# Mutating a minibinder against a sucrose-phosphatase C-terminal domain-containing protein

The surface covered by this binder ran from a helix and its following loop across several neighbouring strands, mixing hydrophobic side chains with polar and charged ones. It belonged to a sucrose-phosphatase C-terminal domain-containing protein from Sulfidibacter corallicola, of which the sequence below may be one domain. All structures and binding outcomes here were computed, not measured.

Target sequence: MEYQVRQEILDLHRFFQDWFNGVLPKNAASVQRLDRALNPQFRIVSPHGILTEKPRLMEGIEQAHGVHAGKGFRIWIDNVTCRQLSPDLMLATYEEWQESEGTKRGRVSSALFQKQVTAPNQVTWLHVHETWLPQSP

Starting binder sequence: HKFSLLDDDDRKEAYDLIIEILEDIAKDNPVVAKILKKKLAVLDGDDKTKKEKIKMLERAFYFIVILFRYLDVDPNEEKFLRLARRMQN

The predicted pose of the binder on its target:
Amino acid sequence: MEYQVRQEILDLHRFFQDWFNGVLPKNAASVQRLDRALNPQFRIVSPHGILTEKPRLMEGIEQAHGVHAGKGFRIWIDNVTCRQLSPDLMLATYEEWQESEGTKRGRVSSALFQKQVTAPNQVTWLHVHETWLPQSP
Amino acid sequence: HKFSLLDDDDRKEAYDLIIEILEDIAKDNPVVAKILKKKLAVLDGDDKTKKEKIKMLERAFYFIVILFRYLDVDPNEEKFLRLARRMQN
Repeated sequence: MEYQVRQEILDLHRFFQDWFNGVLPKNAASVQRLDRALNPQFRIVSPHGILTEKPRLMEGIEQAHGVHAGKGFRIWIDNVTCRQLSPDLMLATYEEWQESEGTKRGRVSSALFQKQVTAPNQVTWLHVHETWLPQSP
Repeated sequence: HKFSLLDDDDRKEAYDLIIEILEDIAKDNPVVAKILKKKLAVLDGDDKTKKEKIKMLERAFYFIVILFRYLDVDPNEEKFLRLARRMQN
């Protein structure tokens, strides 16, 4: 399960990078990668403390296509750790780093995954909670 | 889904805040500027129903929620977070 979770974290953030850069076509087929990954009950808490459910998240993501186009936007993942909670549930902690126009910011996330054979990497995202990392001087 | 439950004065306040935020972002983001123009055509359109305008206002709100995760946006953040808390209840 750990391999699938690690791969899903990397693959989904590559999707976001390509989506916000406008590299992917703005169509239902491209967005389906996100839709297939997210459990129907998926929820995310942003670093600002805003809780968003899957339908509202999908609406926001669909509208945000290409908003970083031409700005050198990059996302990368670091320090992934996984903890098996049950045979079908895994908790991961990881850093997400974003860079645009030479400025970067980091957040640490806790993410809960469930086995699902029909998902892109055979795991679905159940919940994400994000916190800003401290700014470096 | 909560925007239809707001009274007209509260929706007006949400409208003003949402547009102010998007205008600020659009100053340095041509993609967001084009999106804002399309949203204003619905929000301010004489040929649009109240229901259509409320739906577009809700869509604009969730667009900003995403933008705050992926763009460096500082103005009006506190005001937006107060609105966001209200919309979750």

The 89-residue minibinder met the target mainly through its third helix, flanked by contacts from the second and fourth. Each design was made from, and compared with, the best one so far, called the incumbent.

## 1. Isoleucine 66 to histidine and tyrosine 70 to aspartate

Both residues sat on the binder's third helix. Ile66 rested against the target's Phe20, Gly60 and Ile61. Tyr70 touched the target's Phe20 and Gln98, and its backbone hydrogen-bonded to His68.

The predicted loss was large, and the starting design remained the incumbent. The binder could not be placed reliably, so there were no new contacts to read. Polar groups beside the target's Phe20 were probably costly to bury, though the two mutations could not be judged separately.

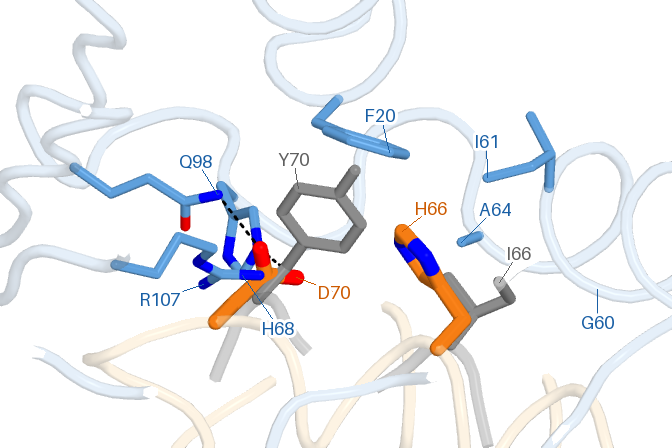
Isoleucine 66 to histidine and tyrosine 70 to aspartate, with old side chains gray, new ones orange, and target residues including Phe20, Ile61 and Gln98 blue. Here and below, any dashes link polar atoms that lie close in one sampled model; the text counts only contacts that most of the models share.

## 2. Arginine 69 to methionine and phenylalanine 80 to tyrosine

Arg69, on the third helix, touched the target's Ser46 and formed a salt bridge with Glu130. Its backbone hydrogen-bonded to the target's Arg107, whose positive charge lay near its own. Phe80, on the fourth helix, contacted the target's Ile50.

Predicted affinity was higher, and this design became the incumbent. Met69 lost the salt bridge but kept the other links to the target's Ser46 and Arg107, adding a backbone hydrogen bond to Gln98. Tyr80 lay against the target's His48. Relief of charge repulsion may have helped, but neither mutation was tested alone.

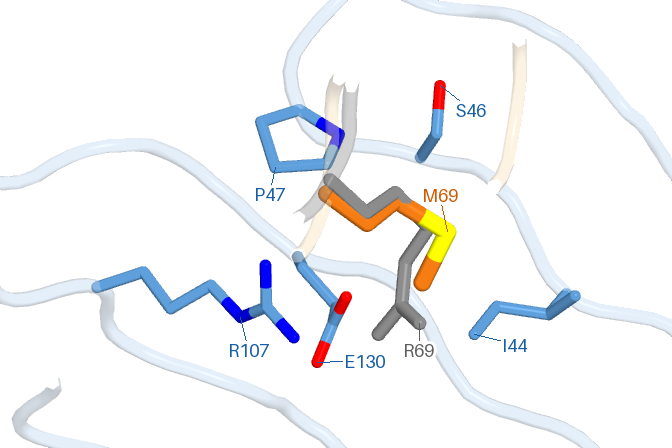
Arginine 69 to methionine, with the target's Ser46, Arg107 and Glu130.

## 3. Arginine 59 to aspartate

The binder's Arg59, on the third helix, lay along the target's Glu59 and Gln63, with a backbone hydrogen bond to the latter.

The mutation was predicted to destabilize the complex and was dropped. Aspartate kept the hydrogen bond but lost the packing and brought a negative charge near the target's Glu59. A long, positive side chain probably suited this acidic neighbour better.

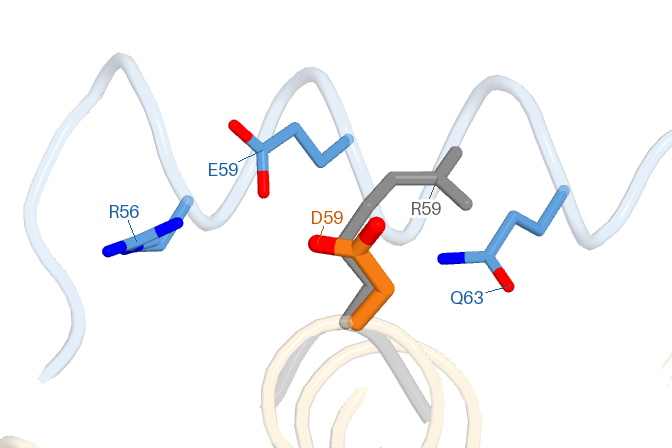
Arginine 59 to aspartate, with the target's Arg56, Glu59 and Gln63.

## 4. Phenylalanine 63 to valine and glutamate 77 to leucine

The binder's Phe63, on the third helix, covered the target's Gln63 and Ala64. Glu77, on the fourth, touched and hydrogen-bonded to the target's His48.

Predicted affinity was much lower, and the incumbent stayed. No trustworthy model of the complex emerged. Valine offers less surface than phenylalanine, and a leucine side chain cannot hydrogen-bond, so either change could have been responsible.

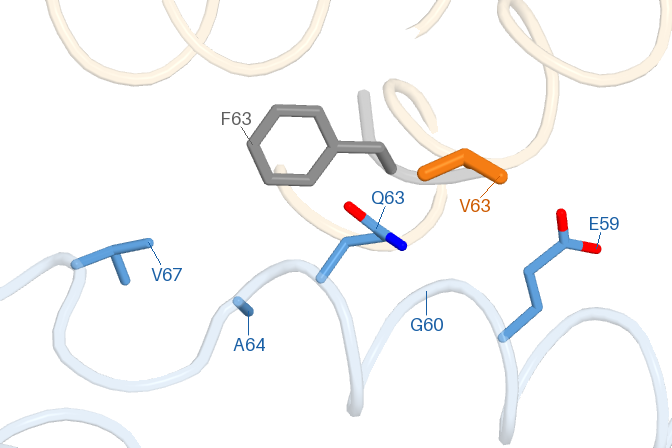
Phenylalanine 63 to valine, with the target's Gln63, Ala64 and Val67.

## 5. Leucine 6 to tyrosine

Leu6 lay in a loop near the binder's N-terminus and had no consistent contact with the target.

The result was a predicted gain, and Tyr6 joined Met69 and Tyr80 in the incumbent. Tyrosine made no lasting contact either. Elsewhere, the binder's Phe63, Phe68 and Met69 picked up the target's Val67, His48 and Ile44, respectively, while other contacts lapsed. Any effect was presumably indirect, and the contacts did not explain it.

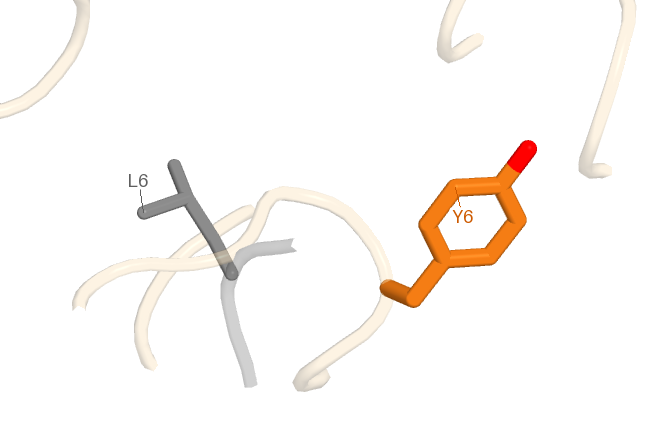
Leucine 6 to tyrosine, with the old binder laid onto the new pose and no target residue near enough to draw.

## 6. Lysine 39 to alanine and tyrosine 62 to leucine

Lys39, on the second helix, hydrogen-bonded to the target's Gln63. Tyr62, on the third, leaned on the target's Thr52 and Arg56.

This pair was predicted to destabilize the complex greatly and was discarded. Ala39 no longer engaged the target, while Leu62 kept Arg56 but exchanged Thr52 for Glu59. Losing the hydrogen bond, the broad aromatic ring, or both could have accounted for the result.

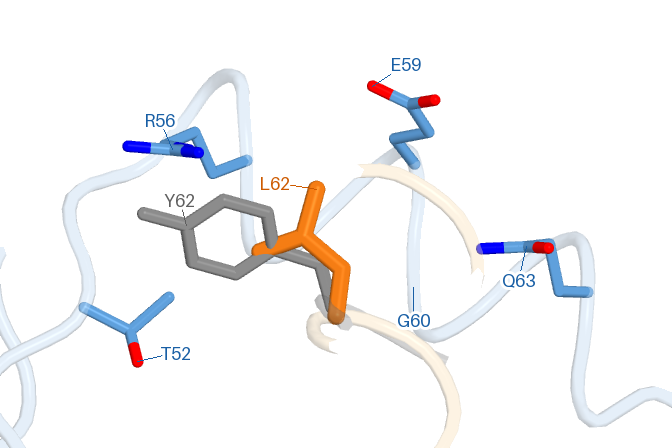
Tyrosine 62 to leucine, with the target's Thr52, Arg56 and Glu59.

## 7. Lysine 39 to tyrosine

Here Lys39, the hydrogen-bond partner of the target's Gln63, was changed alone.

Predicted affinity fell, so lysine stayed. Tyr39 still hydrogen-bonded to the same glutamine, leaving the loss unexplained by contacts. Lysine's charge or flexibility, which tyrosine lacks, may have mattered.

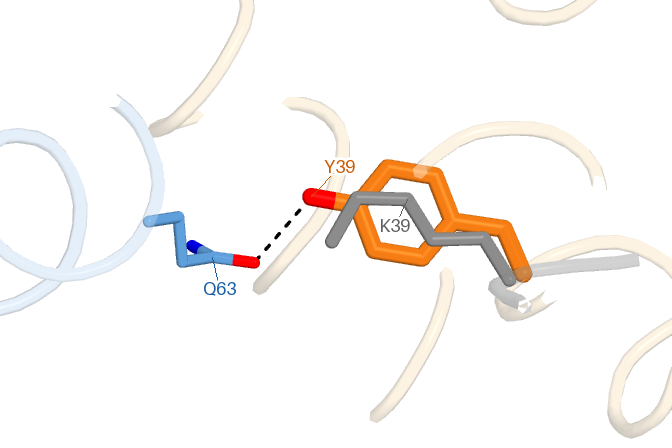
Lysine 39 to tyrosine, beside the target's Gln63.

## 8. Arginine 59 to isoleucine

In the current incumbent, the binder's Arg59 touched the target's Gln63 and hydrogen-bonded to it through the backbone.

A predicted loss followed, and arginine was retained. Like aspartate, isoleucine preserved the backbone bond but not the packing. Because a neutral replacement also cost predicted affinity, repulsion was unlikely to be the whole story in design 3; arginine's reach or positive charge seemed useful in itself.

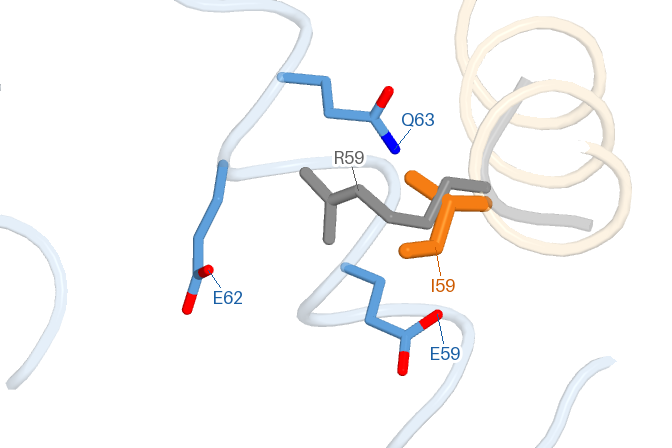
Arginine 59 to isoleucine, with the target's Glu59, Glu62 and Gln63.

## 9. Leucine 67 to tyrosine

The binder's Leu67, on the third helix, made a hydrophobic contact with Val67 in the target's loop.

The design had lower predicted affinity and was set aside. Tyr67 reached both Val67 and His68 of the target. However, the binder's Val31 lost the target's Gly66, and Met69 lost its backbone bond to the target's Gln98. The larger ring may have shifted the binder unfavorably despite adding contacts.

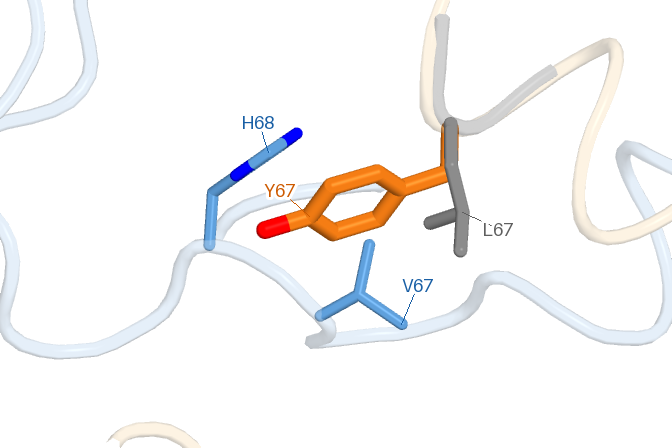
Leucine 67 to tyrosine, with the target's Val67 and His68.

## 10. Tyrosine 62 to lysine

Tyr62, which spanned the target's Thr52 and Arg56, was this time the only residue changed.

The incumbent held, as the predicted loss was large. Lys62 touched the target's Arg56 and formed a salt bridge with Glu59, but let go of Thr52, as leucine had. The shared pattern suggested that the aromatic ring covered this patch in a way a new salt bridge could not replace.

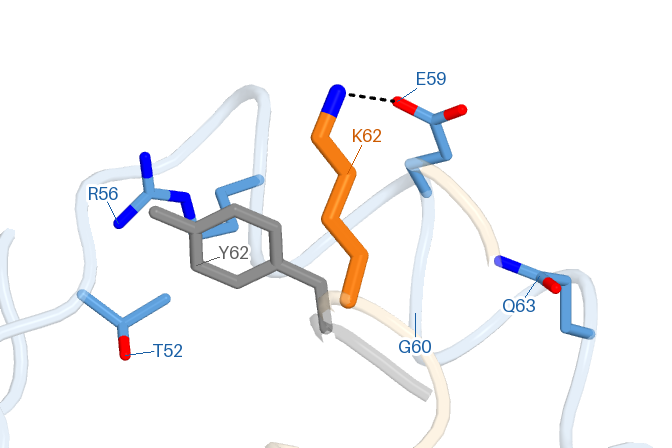
Tyrosine 62 to lysine, with the target's Thr52, Arg56 and Glu59.

## 11. Isoleucine 66 to tyrosine

Ile66 nestled among the target's Phe20, Gly60, Ile61 and Ala64.

Tyrosine was predicted to destabilize the complex severely, so isoleucine remained. The ring had the same neighbours, but the binder's Tyr62 lost the target's Thr52, and Met69 and Tyr70 lost backbone bonds to the target's Gln98 and His68, respectively. Together with the histidine in design 1, this suggested a snug hydrophobic hollow ill suited to polar rings.

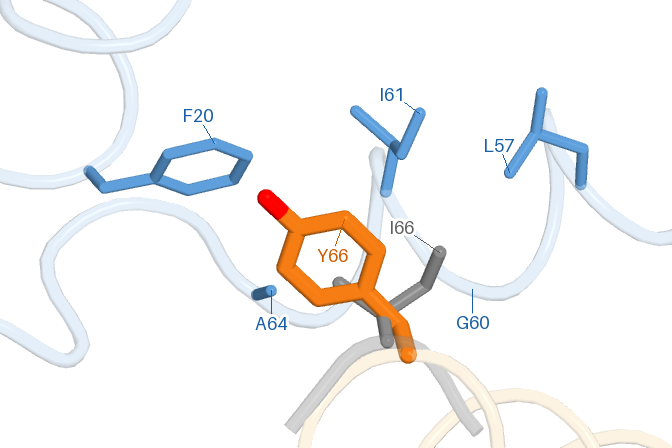
Isoleucine 66 to tyrosine, among the target's Phe20, Gly60, Ile61 and Ala64.

## 12. Alanine 60 to threonine and leucine 71 to histidine

The binder's Ala60, on the third helix, only grazed the target's Gln63. Leu71, in the loop after that helix, touched the target's His68.

Predicted affinity was essentially unchanged, and neither mutation was kept. Thr60 remained marginal. His71 kept the target's His68, reached Ser100 and made a backbone hydrogen bond to Gln98. These additions brought no net benefit, though opposing effects of the mutations could have cancelled.

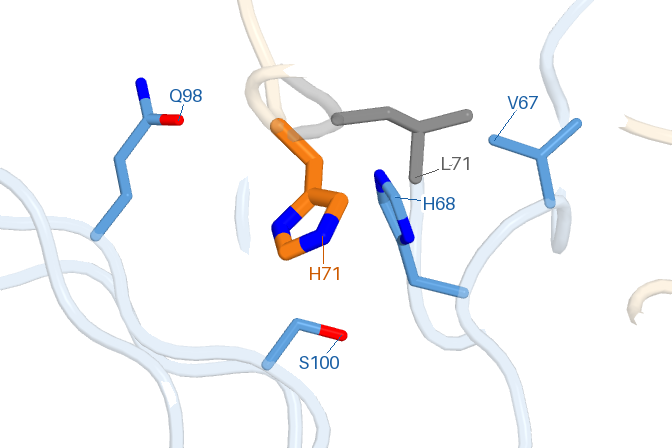
Leucine 71 to histidine, with the target's His68, Gln98 and Ser100.

## 13. Aspartate 28 to serine

Asp28, on the first helix, hydrogen-bonded through its backbone to the target's Lys71.

The prediction was about level with the incumbent, which stayed. Ser28 made the same bond, probably because a main-chain interaction asks little of the side chain.

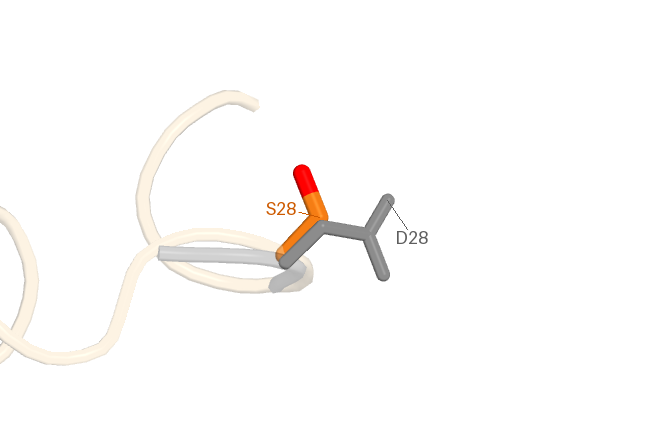
Aspartate 28 to serine, with no target residue close enough to be shown.

## 14. Tyrosine 80 to asparagine

In the incumbent, Tyr80 lay across the target's His48 and Ile50.

This mutation gave a predicted loss and was not carried forward. Asn80 had no stable partner on the target, and the binder's Glu77 lost its hydrogen bond to the target's His48. Asparagine was probably too small and polar to cover this patch.

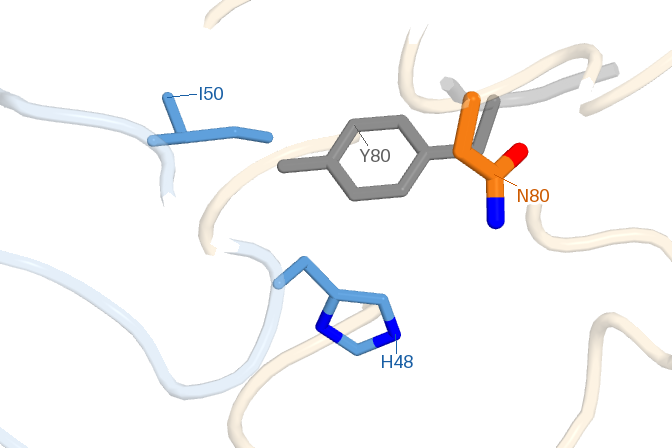
Tyrosine 80 to asparagine, with the target's His48 and Ile50.

## 15. Isoleucine 35 to methionine and tyrosine 80 to arginine

Ile35, on the second helix, just brushed the target's Gln63 and Val67, while Tyr80 covered the target's His48 and Ile50.

Predicted affinity was lower, leaving the incumbent in place. Met35 settled against the target's Gln63. Arg80 touched the target's His48 and hydrogen-bonded to its backbone but, like asparagine, missed Ile50. The binder's Phe63 and Leu67 also lost the target's Val67, so weaker hydrophobic packing at either site might have been the cause.

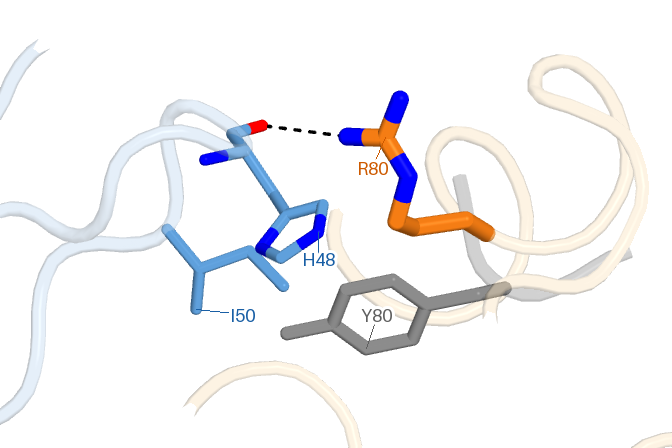
Tyrosine 80 to arginine, with the target's His48 and Ile50.

## 16. Alanine 60 to arginine

Ala60 sat at the fringe of the interface, scarcely meeting the target's Gln63.

The outcome was a large predicted loss, and alanine was kept. Arg60 hardly touched the target either, so its own contacts offered no explanation. The binder's Phe63 and Met69 lost the target's Val67 and Ile44, respectively. Arginine's bulk or charge may have disturbed the binder where the smaller threonine had appeared tolerable.

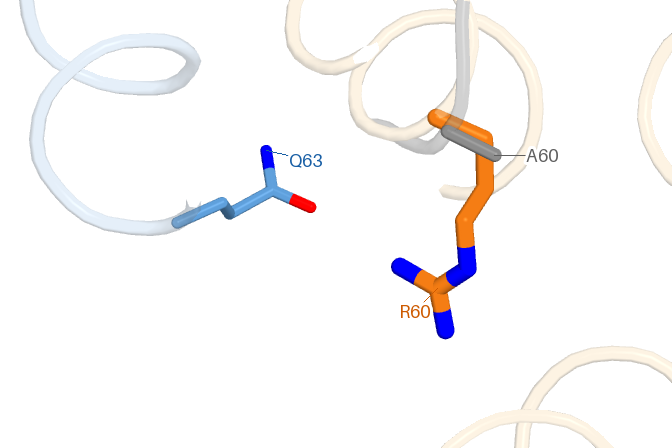
Alanine 60 to arginine, near the target's Gln63.

## The best design and what the predictions favored

Design 5 was the best overall, carrying leucine 6 to tyrosine, arginine 69 to methionine and phenylalanine 80 to tyrosine. Its predicted affinity was higher than that of the start, and its interface was modelled with confidence.

Final binder sequence: HKFSLYDDDDRKEAYDLIIEILEDIAKDNPVVAKILKKKLAVLDGDDKTKKEKIKMLERAFYFIVILFMYLDVDPNEEKYLRLARRMQN

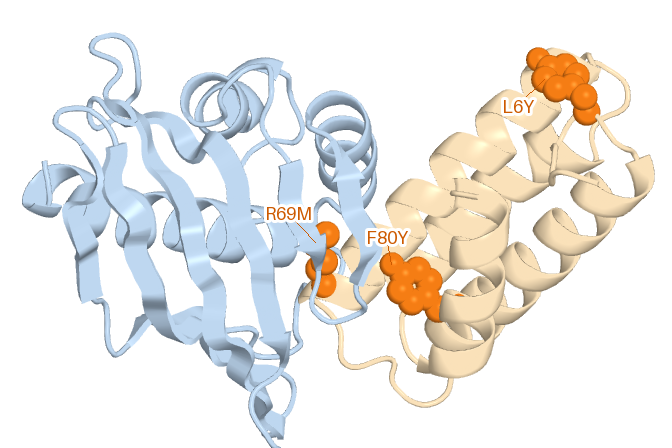
The whole final complex, with the target pale blue, the binder pale orange and side chains that differ from the start as orange spheres.

The binder's third helix carried the interface. The predictions favored a compact hydrophobic residue at 66 beside the target's Phe20, an aromatic at 62 across the target's Thr52 and Arg56, and leucine over tyrosine at 67. Long, positive side chains were preferred at binder positions 39 and 59, near the target's Gln63, and on the fourth helix an aromatic at 80 suited the target's His48 and Ile50.

Evidence for keeping the binder's Phe63, Tyr70 and Glu77, and for neutral methionine at 69 beside the target's Arg107, came only from paired mutations. Tyr6 was favored for no clear reason, and position 28 tolerated serine.

The predictions argued against polar rings at binder position 66, arginine at 60, a negative charge near the target's Glu59, and giving up aromatic coverage for a new salt bridge or hydrogen bond.